Scientist: The target is a STAS domain-containing protein from Noviherbaspirillum.
Target sequence: MFRPAFSLTVGNARAVLVAGLDAIARGQTDIDLSGLATVDSAAVATMVSWQRAARSAGKTLTFTGVAPNLHSLIELYGAADLLQVDAHHGHHRAELAGHPQH
Starting nanobody sequence: QVQLVESGGGLVQAGDSLRLACAASGITDSIFFLGWFRQAPGKEREYIARIIWGANITYYADSVKGRYTISRDNAKNTAYLQMNSLKPEDTANYYCAAKRTDDFSPDPDSYDYWGQGTQVTVSS

Predicted complex (target, then binder):
């Protein structure tokens, strides 16, 4: 089970990305994000890159332990459908659909 | 350039614990993996554990899984190897090593920098 800990931010995103890509290449389809205390927009970019790599190999990742602030970032950047993460954690989907998107 | 200096080796009894330290200096931002290896007399170097330096993600050889823990002090350029429930067969010279690339091979030949080693002797 791939489970990065502490942070996933611009400062360490490359290392975490590469570690997850190795796990995906070894056949893992689950990524546990419950250990992350600190995230920024690099976390969303990293998750998108992981999911794209998995789908290129005919797989789809399951992300677990996604905290409310990371859910909000995923919605802000319009990545909820690709990551298959429900954006209803603490927020209504319909209300968020009318807000600016990247 | 990266310099690695191991410490914490010594003579202990079977069942004891011991903590090794690896102090890294120089261009430590270039390190992707920091790892521990050991070499008993007449044997080849054996991979023990490694950590992704920037992400604090750890990997272990099956031979030590559950007994050893690799970690990094976030405030220092120092990695640690906590060794518990030591056995006489853990007797070896323990080396710290680092590599700059994201090559996940545990092969010692893939590592760029090596410390001098610290001896651990476990008596029965």
């Amino acid at each position: 089970m791939f489970r990065p800990a502490f942070s996933l931010t611009v400062g360490n995103a490359r290392a975490v990305l590469v570690a997850g890509l190795d796990a995906i290449a070894r056949g893992q389809t689950d990524i546990d994000l419950s250990g992350l205390a600190t995230v920024d927009s690099a976390a969303v970019a990293t998750m998108v890159s992981w999911q794209r790599a998995a789908r290129s190999a005919g797989k789809t990742l399951t992300f677990t332990g996604v905290a409310p602030n990371l859910h909000s970032l995923i919605e802000l950047y319009g990545a909820a459908d690709l990551l298959q993460v429900d954006a209803h954690h603490g927020h209504h989907r319909a209300e968020l659909a009318g807000h600016p998107q990247h | 350039q990266v310099q690695l200096v191991e410490s914490g080796g010594g003579l202990v009894q079977a069942g004891d614990s011991l903590r090794l330290a690896c102090a890294a200096s120089g261009i430590t931002d270039s390190i992707f993996f920091l790892g521990w290896f050991r070499q008993a007399p007449g044997k080849e170097r054996e991979y023990i554990a490694r950590i992704i330096w920037g992400a604090n993600i750890t990997y272990y050889a099956d031979s030590v899984k559950g007994r050893y823990t690799i970690s990094r002090d976030n405030a220092k350029n120092t990695a640690y190897l906590q060794m518990n429930s030591l056995k006489p067969e853990d007797t070896a010279n323990y080396y710290c090593a680092a590599k700059r690339t994201d090559d996940f091979s545990p092969d010692p030949d893939s590592y760029d920098y090596w410390g001098q080693g610290t001896q651990v002797t476990v008596s029965s």
Every structure and binding effect discussed here is computed, not measured. Round one makes two substitutions in CDR3, D102T and F104I. What do the old residues do, and what follows?

Colleague: Numbering runs sequentially along each chain. In the starting nanobody, our first reference, Asp102 forms a salt bridge with the target's Arg14 and rests on its Val18, while Phe104 lies against the target's Val18 and Asp22. With both replaced, the modelled interface deteriorates sharply, and the model cannot place the binder reliably. Threonine carries no charge to pair with Arg14, which probably contributes. The reference stays.

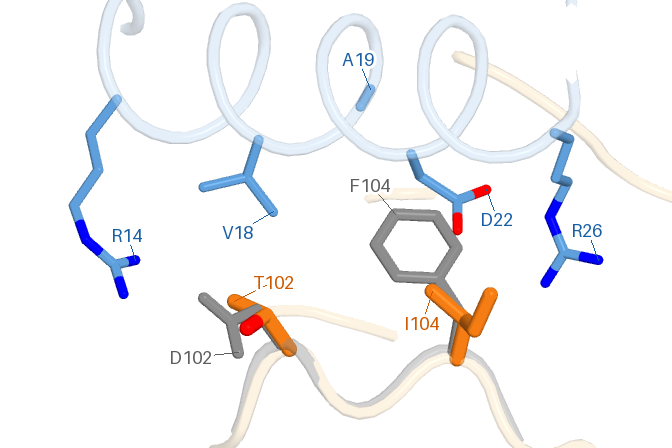
D102T and F104I with the target's Arg14, Val18, Ala19, Asp22 and Arg26, the variant laid onto the earlier pose; old side chains are gray, new ones orange and target residues blue. Each close-up shows one of several predicted models, with close polar atoms joined by dashes; only those that persist from model to model count as bonds in the text.

Scientist: Round two pairs I57W in CDR2 with R100N in CDR3.

Colleague: Ile57 sits on the target's Phe2 and Pro4; Arg100 has no steady contact. Predicted binding is stronger, so this pair becomes the reference. Trp57 now covers the target's Phe2 and Ala19, and Asn100 still touches nothing steadily. Elsewhere, the binder's Ile52 gains Ala15, and its Tyr59 gains a hydrogen bond to Asp22. Tryptophan's larger aromatic surface likely suits this greasy patch, though R100N isn't tested separately.

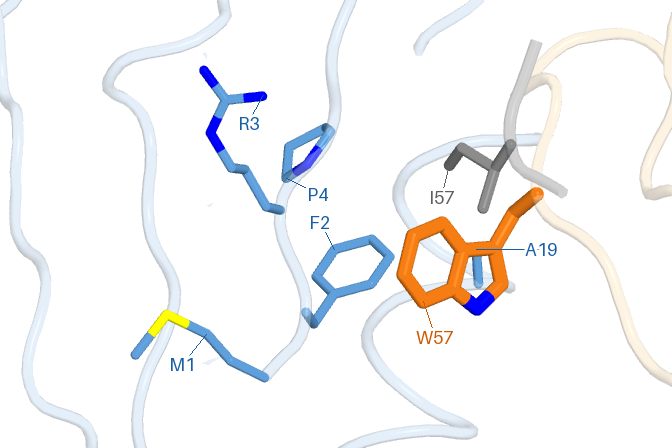
I57W with the target's Met1, Phe2, Arg3, Pro4 and Ala19.

Scientist: Now I52W in CDR2, together with F104E in CDR3?

Colleague: Ile52 nestles against the target's Ala15 and Ala19, and Phe104 against Val18 and Asp22. The modelled interface deteriorates severely, with no dependable placement for either new side chain. Glutamate puts a negative charge where Phe104 had been next to the target's Asp22, so repulsion is a plausible cause. The reference is unchanged.

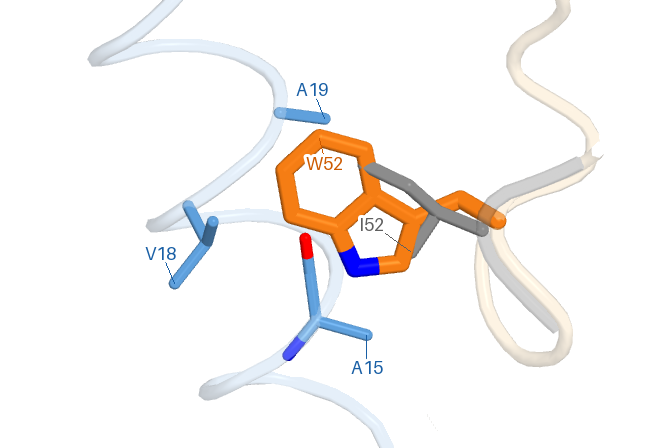
I52W with the target's Ala15, Val18 and Ala19, the variant laid onto the earlier pose.

Scientist: What about I52F with G54S, both in CDR2?

Colleague: Ile52 has the same two alanine contacts, while Gly54 comes only loosely near the target's Asn12 and Ala15. Predicted binding is far weaker, and the pose can't be trusted. Phenylalanine is bulkier than isoleucine and may crowd the alanines, but the serine could share the blame. We keep the reference.

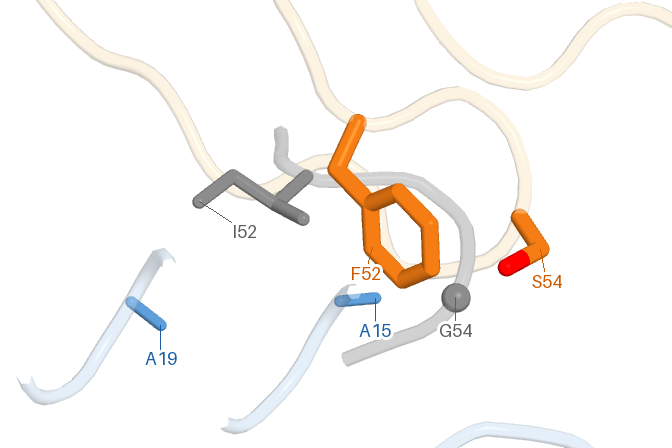
I52F and G54S with the target's Ala15 and Ala19.

Scientist: Next, I52L alongside W57I, which returns position 57 to its starting residue.

Colleague: Ile52 touches the target's Ala15 and Ala19; Trp57 covers Phe2 and Ala19. The modelled interface deteriorates, though less drastically than in the other setbacks so far, and the reference holds. The pose shifts: Leu52 meets Ala15 and Val16, and Ile57 meets Phe2, Pro4 and Ala19. Gly54 and Ala55 gain backbone-to-backbone hydrogen bonds with the target's Ser7 and Ala5, and the binder's Arg72 reaches Phe6. In exchange, Phe32 loses Val18 and Ala55 loses Ala15, while Arg50 moves away from the like-charged Arg26. Losing tryptophan's broad surface may outweigh the gains.

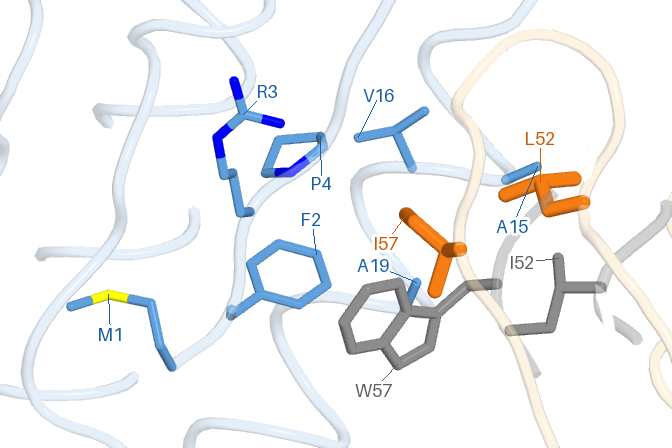
W57I and I52L with the target's Met1, Phe2, Arg3, Pro4, Ala15, Val16 and Ala19.

Scientist: Then N56H in CDR2 and N100L in CDR3.

Colleague: Asn56 rests on the target's Phe6, and Asn100 has no steady partner. Predicted binding is stronger, and the pair joins the reference. His56 still rests on Phe6, and Leu100 still lacks a steady contact, so the contacts don't explain the gain. Histidine's aromatic ring may suit Phe6 better than asparagine's amide, but that is only an inference.

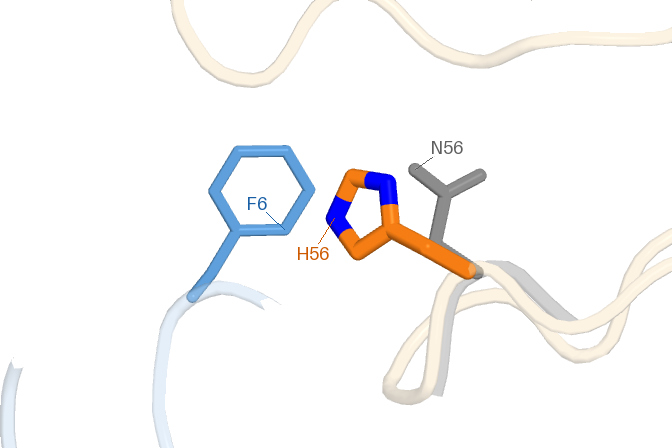
N56H with the target's Phe6.

Scientist: Back to CDR3, with D102L and F104Y?

Colleague: Asp102 holds its salt bridge with the target's Arg14, and Phe104 lies against Val18 and Asp22. The modelled interface deteriorates badly, and no credible pose emerges. Leucine has no charge to offer Arg14, a likely part of the problem; what the tyrosine contributes is unclear. The reference remains.

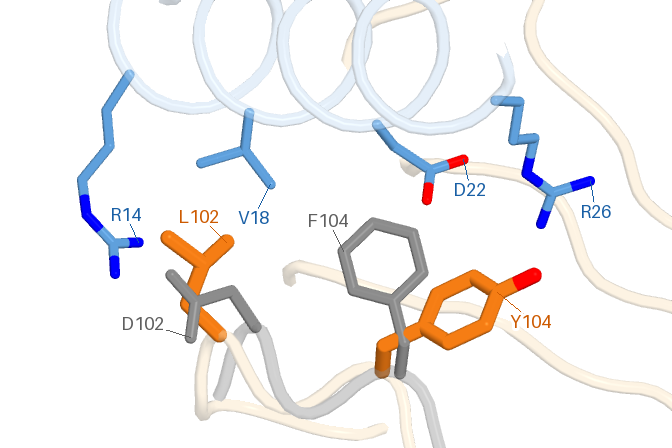
F104Y and D102L with the target's Arg14, Val18, Asp22 and Arg26, the variant laid onto the earlier pose.

Scientist: Y59H in CDR2 and F104W in CDR3 come next.

Colleague: Tyr59 both hydrogen-bonds to the target's Asp22 and rests against it; Phe104 touches Asp22 too, along with Val18. Predicted binding is much weaker, and the binder's position becomes uncertain. Tryptophan is larger than phenylalanine and may not fit, but the round can't separate it from the histidine. Neither is carried forward.

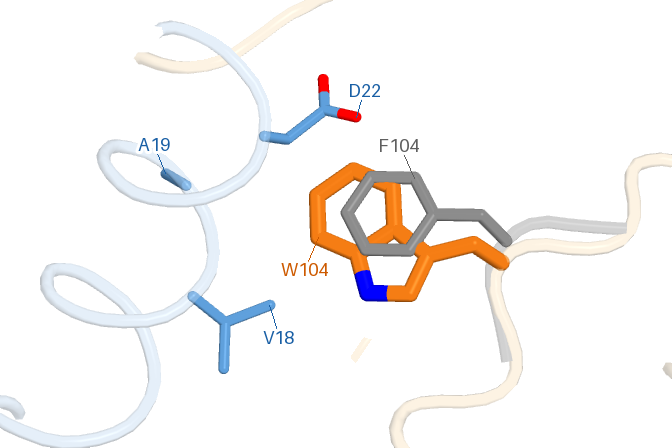
F104W with the target's Val18, Ala19 and Asp22, the variant laid onto the earlier pose.

Scientist: Suppose G54Y in CDR2 is combined with D102A in CDR3.

Colleague: Gly54 uses its backbone to hydrogen-bond to the target's Asn12, and Asp102 pairs with Arg14. A large deterioration in the modelled interface follows, again without a reliable pose. Alanine can't form the salt bridge, and that probably hurts, whatever the bulky tyrosine does. The reference stands.

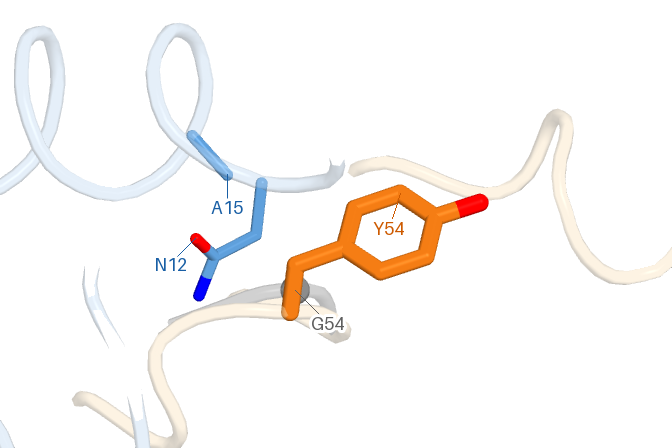
G54Y with the target's Asn12 and Ala15, the variant laid onto the earlier pose.

Scientist: And G54R with Y59F, both in CDR2?

Colleague: Here Gly54 has that backbone bond to the target's Asn12, and Tyr59 has its hydrogen bond and close contact with Asp22. Predicted binding is far weaker, and the model loses its grip on the pose. Phenylalanine lacks the hydroxyl, so it can't replace tyrosine's hydrogen bond; the arginine's share is unknown. We stay with the reference.

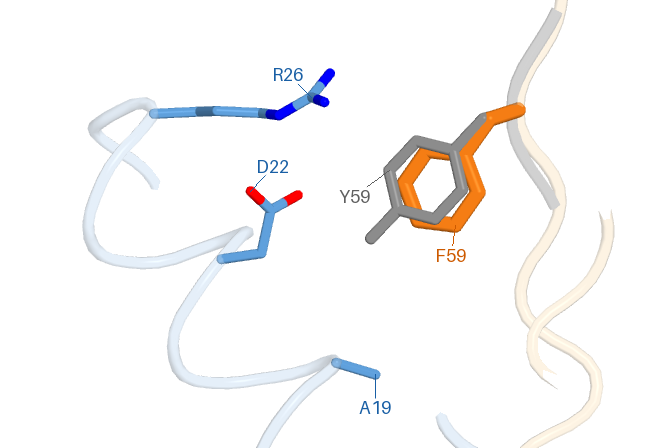
Y59F with the target's Ala19, Asp22 and Arg26, the variant laid onto the earlier pose.

Scientist: W57I returns, this time with A55G, also in CDR2.

Colleague: Ala55 fits against the target's Ala15 and Val16, while Trp57 spans Phe2, Arg3 and Ala19. The modelled interface deteriorates steeply, and neither new residue can be placed with assurance. Both substitutions remove nonpolar surface, which is a reasonable explanation. The reference doesn't change.

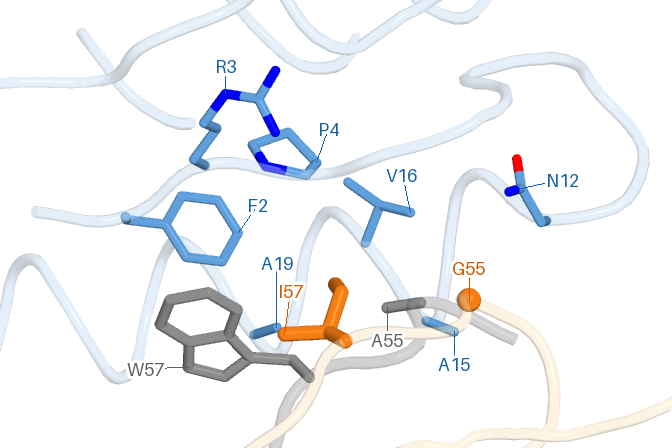
W57I and A55G with the target's Phe2, Arg3, Pro4, Asn12, Ala15, Val16 and Ala19.

Scientist: I52F also returns, now with H56E in CDR2.

Colleague: Ile52 contacts the target's Ala15 and Ala19, and His56 rests on Phe6. Predicted binding is much weaker, with no trustworthy pose. I52F has now failed with two different partners, which raises suspicion about its bulk without proving it. The reference is kept.

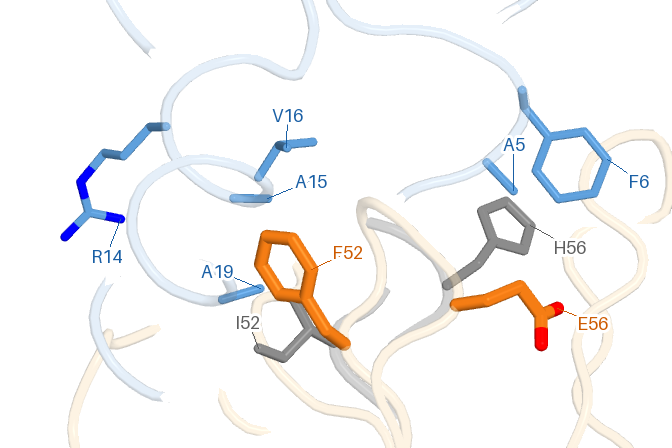
I52F and H56E with the target's Ala5, Phe6, Arg14, Ala15, Val16 and Ala19, the variant laid onto the earlier pose.

Scientist: How do the CDR2 neighbours G54I and A55G fare together?

Colleague: Gly54 gives the backbone bond to the target's Asn12; Ala55 sits on Ala15 and Val16. The modelled interface deteriorates greatly, and the pose is unresolved. Glycine gives up alanine's small methyl contact, a possible cause, but the isoleucine may matter as much. Neither enters the reference.

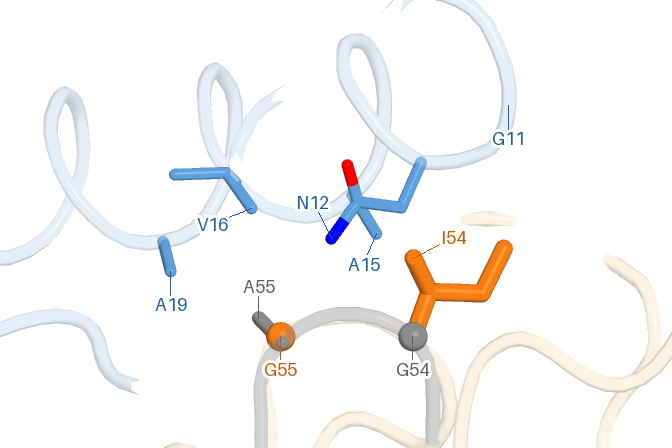
G54I and A55G with the target's Gly11, Asn12, Ala15, Val16 and Ala19, the variant laid onto the earlier pose.

Scientist: Now F32Y in CDR1 with D102E in CDR3.

Colleague: Phe32 lies on the target's Ala15 and Val18, and Asp102 bridges to Arg14. Predicted binding is far weaker, and the binder can't be positioned confidently. Glutamate keeps the negative charge, so lost charge doesn't explain this. Tyrosine's added polar hydroxyl beside nonpolar residues is one suspect. The reference survives.

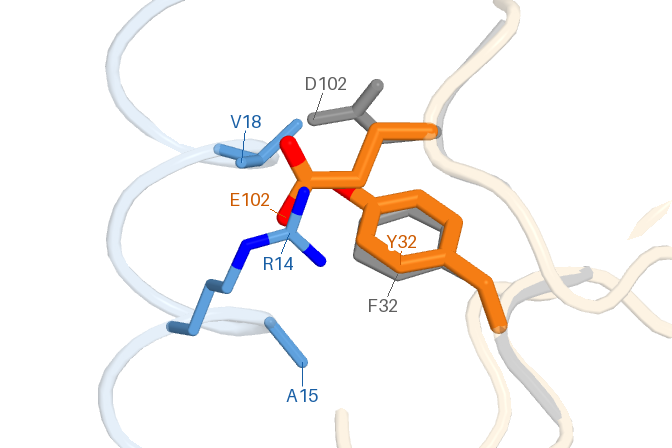
F32Y and D102E with the target's Arg14, Ala15 and Val18, the variant laid onto the earlier pose.

Scientist: A55F in CDR2 and D102W in CDR3?

Colleague: Ala55 occupies a spot against the target's Ala15 and Val16, and Asp102 has the Arg14 salt bridge. The modelled interface deteriorates heavily, leaving no usable pose. Phenylalanine is much larger than alanine and may clash, while tryptophan brings no charge for Arg14. The reference is untouched.

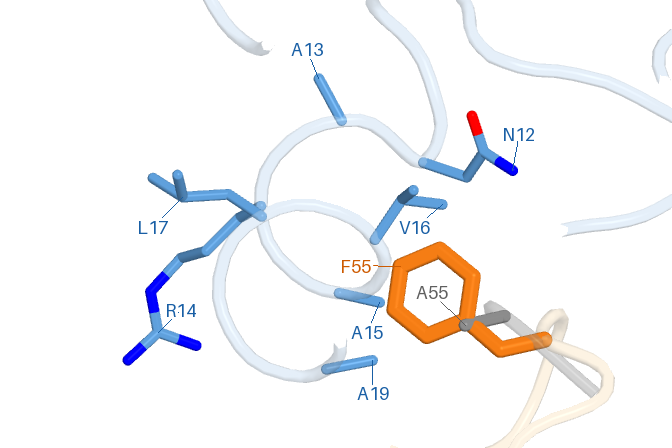
A55F with the target's Asn12, Ala13, Arg14, Ala15, Val16, Leu17 and Ala19, the variant laid onto the earlier pose.

Scientist: Y59E in CDR2 goes with D102Y in CDR3.

Colleague: Tyr59 bonds to and rests against the target's Asp22; Asp102 pairs with Arg14. Predicted binding is much weaker, and the binder adopts a different pose. Glu59 has no steady contact, while Tyr102 lies on the target's Phe2 and makes a backbone-to-backbone hydrogen bond with Ala5. Glutamate and Asp22 are both negative, so repulsion may help dislodge the old arrangement. The reference holds.

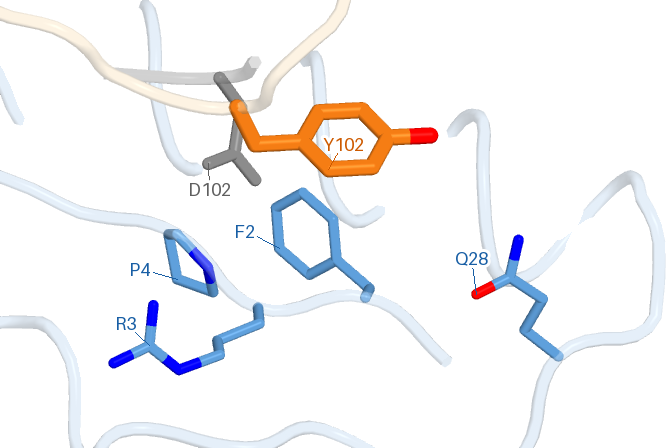
D102Y with the target's Phe2, Arg3, Pro4 and Gln28, the old binder laid onto the new pose.

Scientist: What of A55M in CDR2 with F104R in CDR3?

Colleague: Ala55 touches the target's Ala15 and Val16, and Phe104 its Val18 and Asp22. The modelled interface deteriorates profoundly, and placement is unreliable. Methionine's extra length may be too much for alanine's place, though the arginine is equally open to blame. We retain the reference.

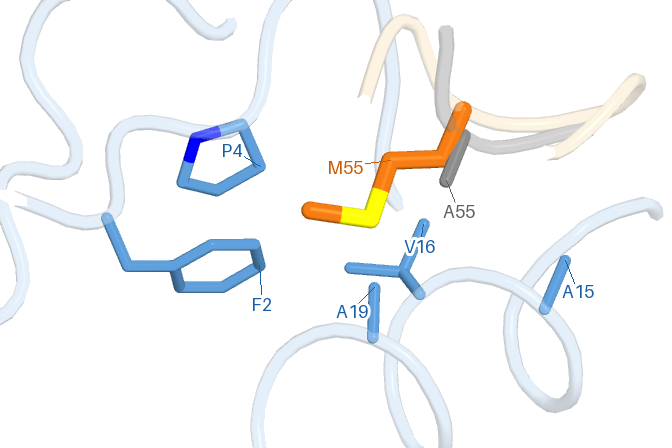
A55M with the target's Phe2, Pro4, Ala15, Val16 and Ala19, the variant laid onto the earlier pose.

Scientist: G54K in CDR2 and D102E in CDR3?

Colleague: Gly54 has its backbone bond to the target's Asn12, and Asp102 its salt bridge with Arg14. Predicted binding is stronger, and both substitutions enter the reference. Lys54 keeps the backbone bond and adds a side-chain hydrogen bond to the backbone of the target's Gly11. Glu102 preserves the salt bridge, as its matching charge allows. Ile52 loses its contact with Ala15, evidently a tolerable cost. The pair's separate shares are unknown.

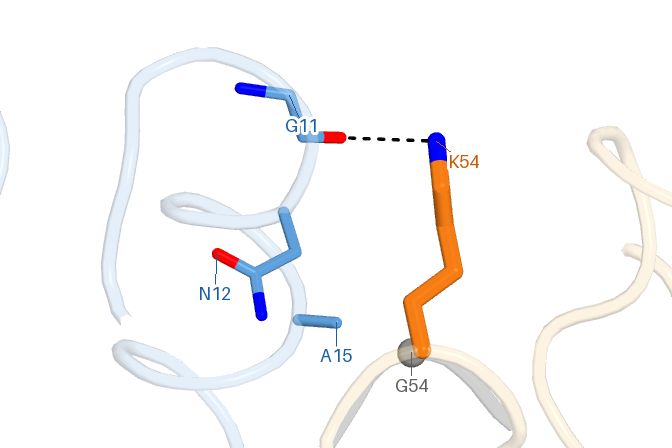
G54K with the target's Gly11, Asn12 and Ala15.

Scientist: Which design stands as the best overall?

Colleague: This last reference does. It differs from the start by G54K, N56H, I57W, R100L and D102E, and its predicted binding is far stronger than the starting nanobody's.
Best design sequence: QVQLVESGGGLVQAGDSLRLACAASGITDSIFFLGWFRQAPGKEREYIARIIWKAHWTYYADSVKGRYTISRDNAKNTAYLQMNSLKPEDTANYYCAAKLTEDFSPDPDSYDYWGQGTQVTVSS

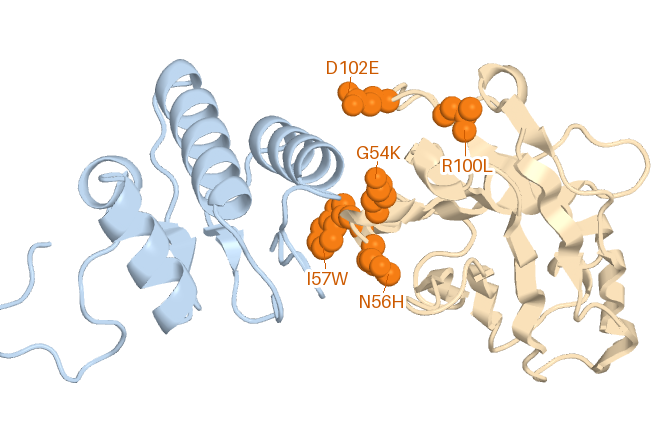
The whole final complex, with the target pale blue, the binder pale orange and the side chains that differ from the start as orange spheres.

Scientist: So what does this target want from a binder?

Colleague: The predictions favor a nonpolar core: Phe32, Ile52 and Phe104 against the target's Ala15, Val18, Ala19 and the edge at Asp22. Every replacement tried at these three positions coincides with a loss, including larger aromatics at 52 and 104. Position 55 favors alanine; glycine, phenylalanine and methionine all appear in failures.

Around that core, Trp57 suits the target's Phe2, Arg3 and Ala19, and an aromatic His56 suits Phe6. Tyr59 is favored for its hydrogen bond to Asp22. Position 102 favors an acid facing Arg14: every uncharged replacement fails, while glutamate fails beside F32Y but succeeds beside G54K. At 54, lysine is favored, yet arginine, serine, tyrosine and isoleucine appear in losing pairs, so positive charge alone is no guarantee.

The predictions advise against negative charge near Asp22, bulk at 52 or 55, and giving up the acid at 102. Caution is due, because substitutions always came in pairs and no single one is isolated. Position 100 never makes a steady contact, so it teaches little. The binder's Arg50 still sits near the like-charged Arg26, and no round tests a change there.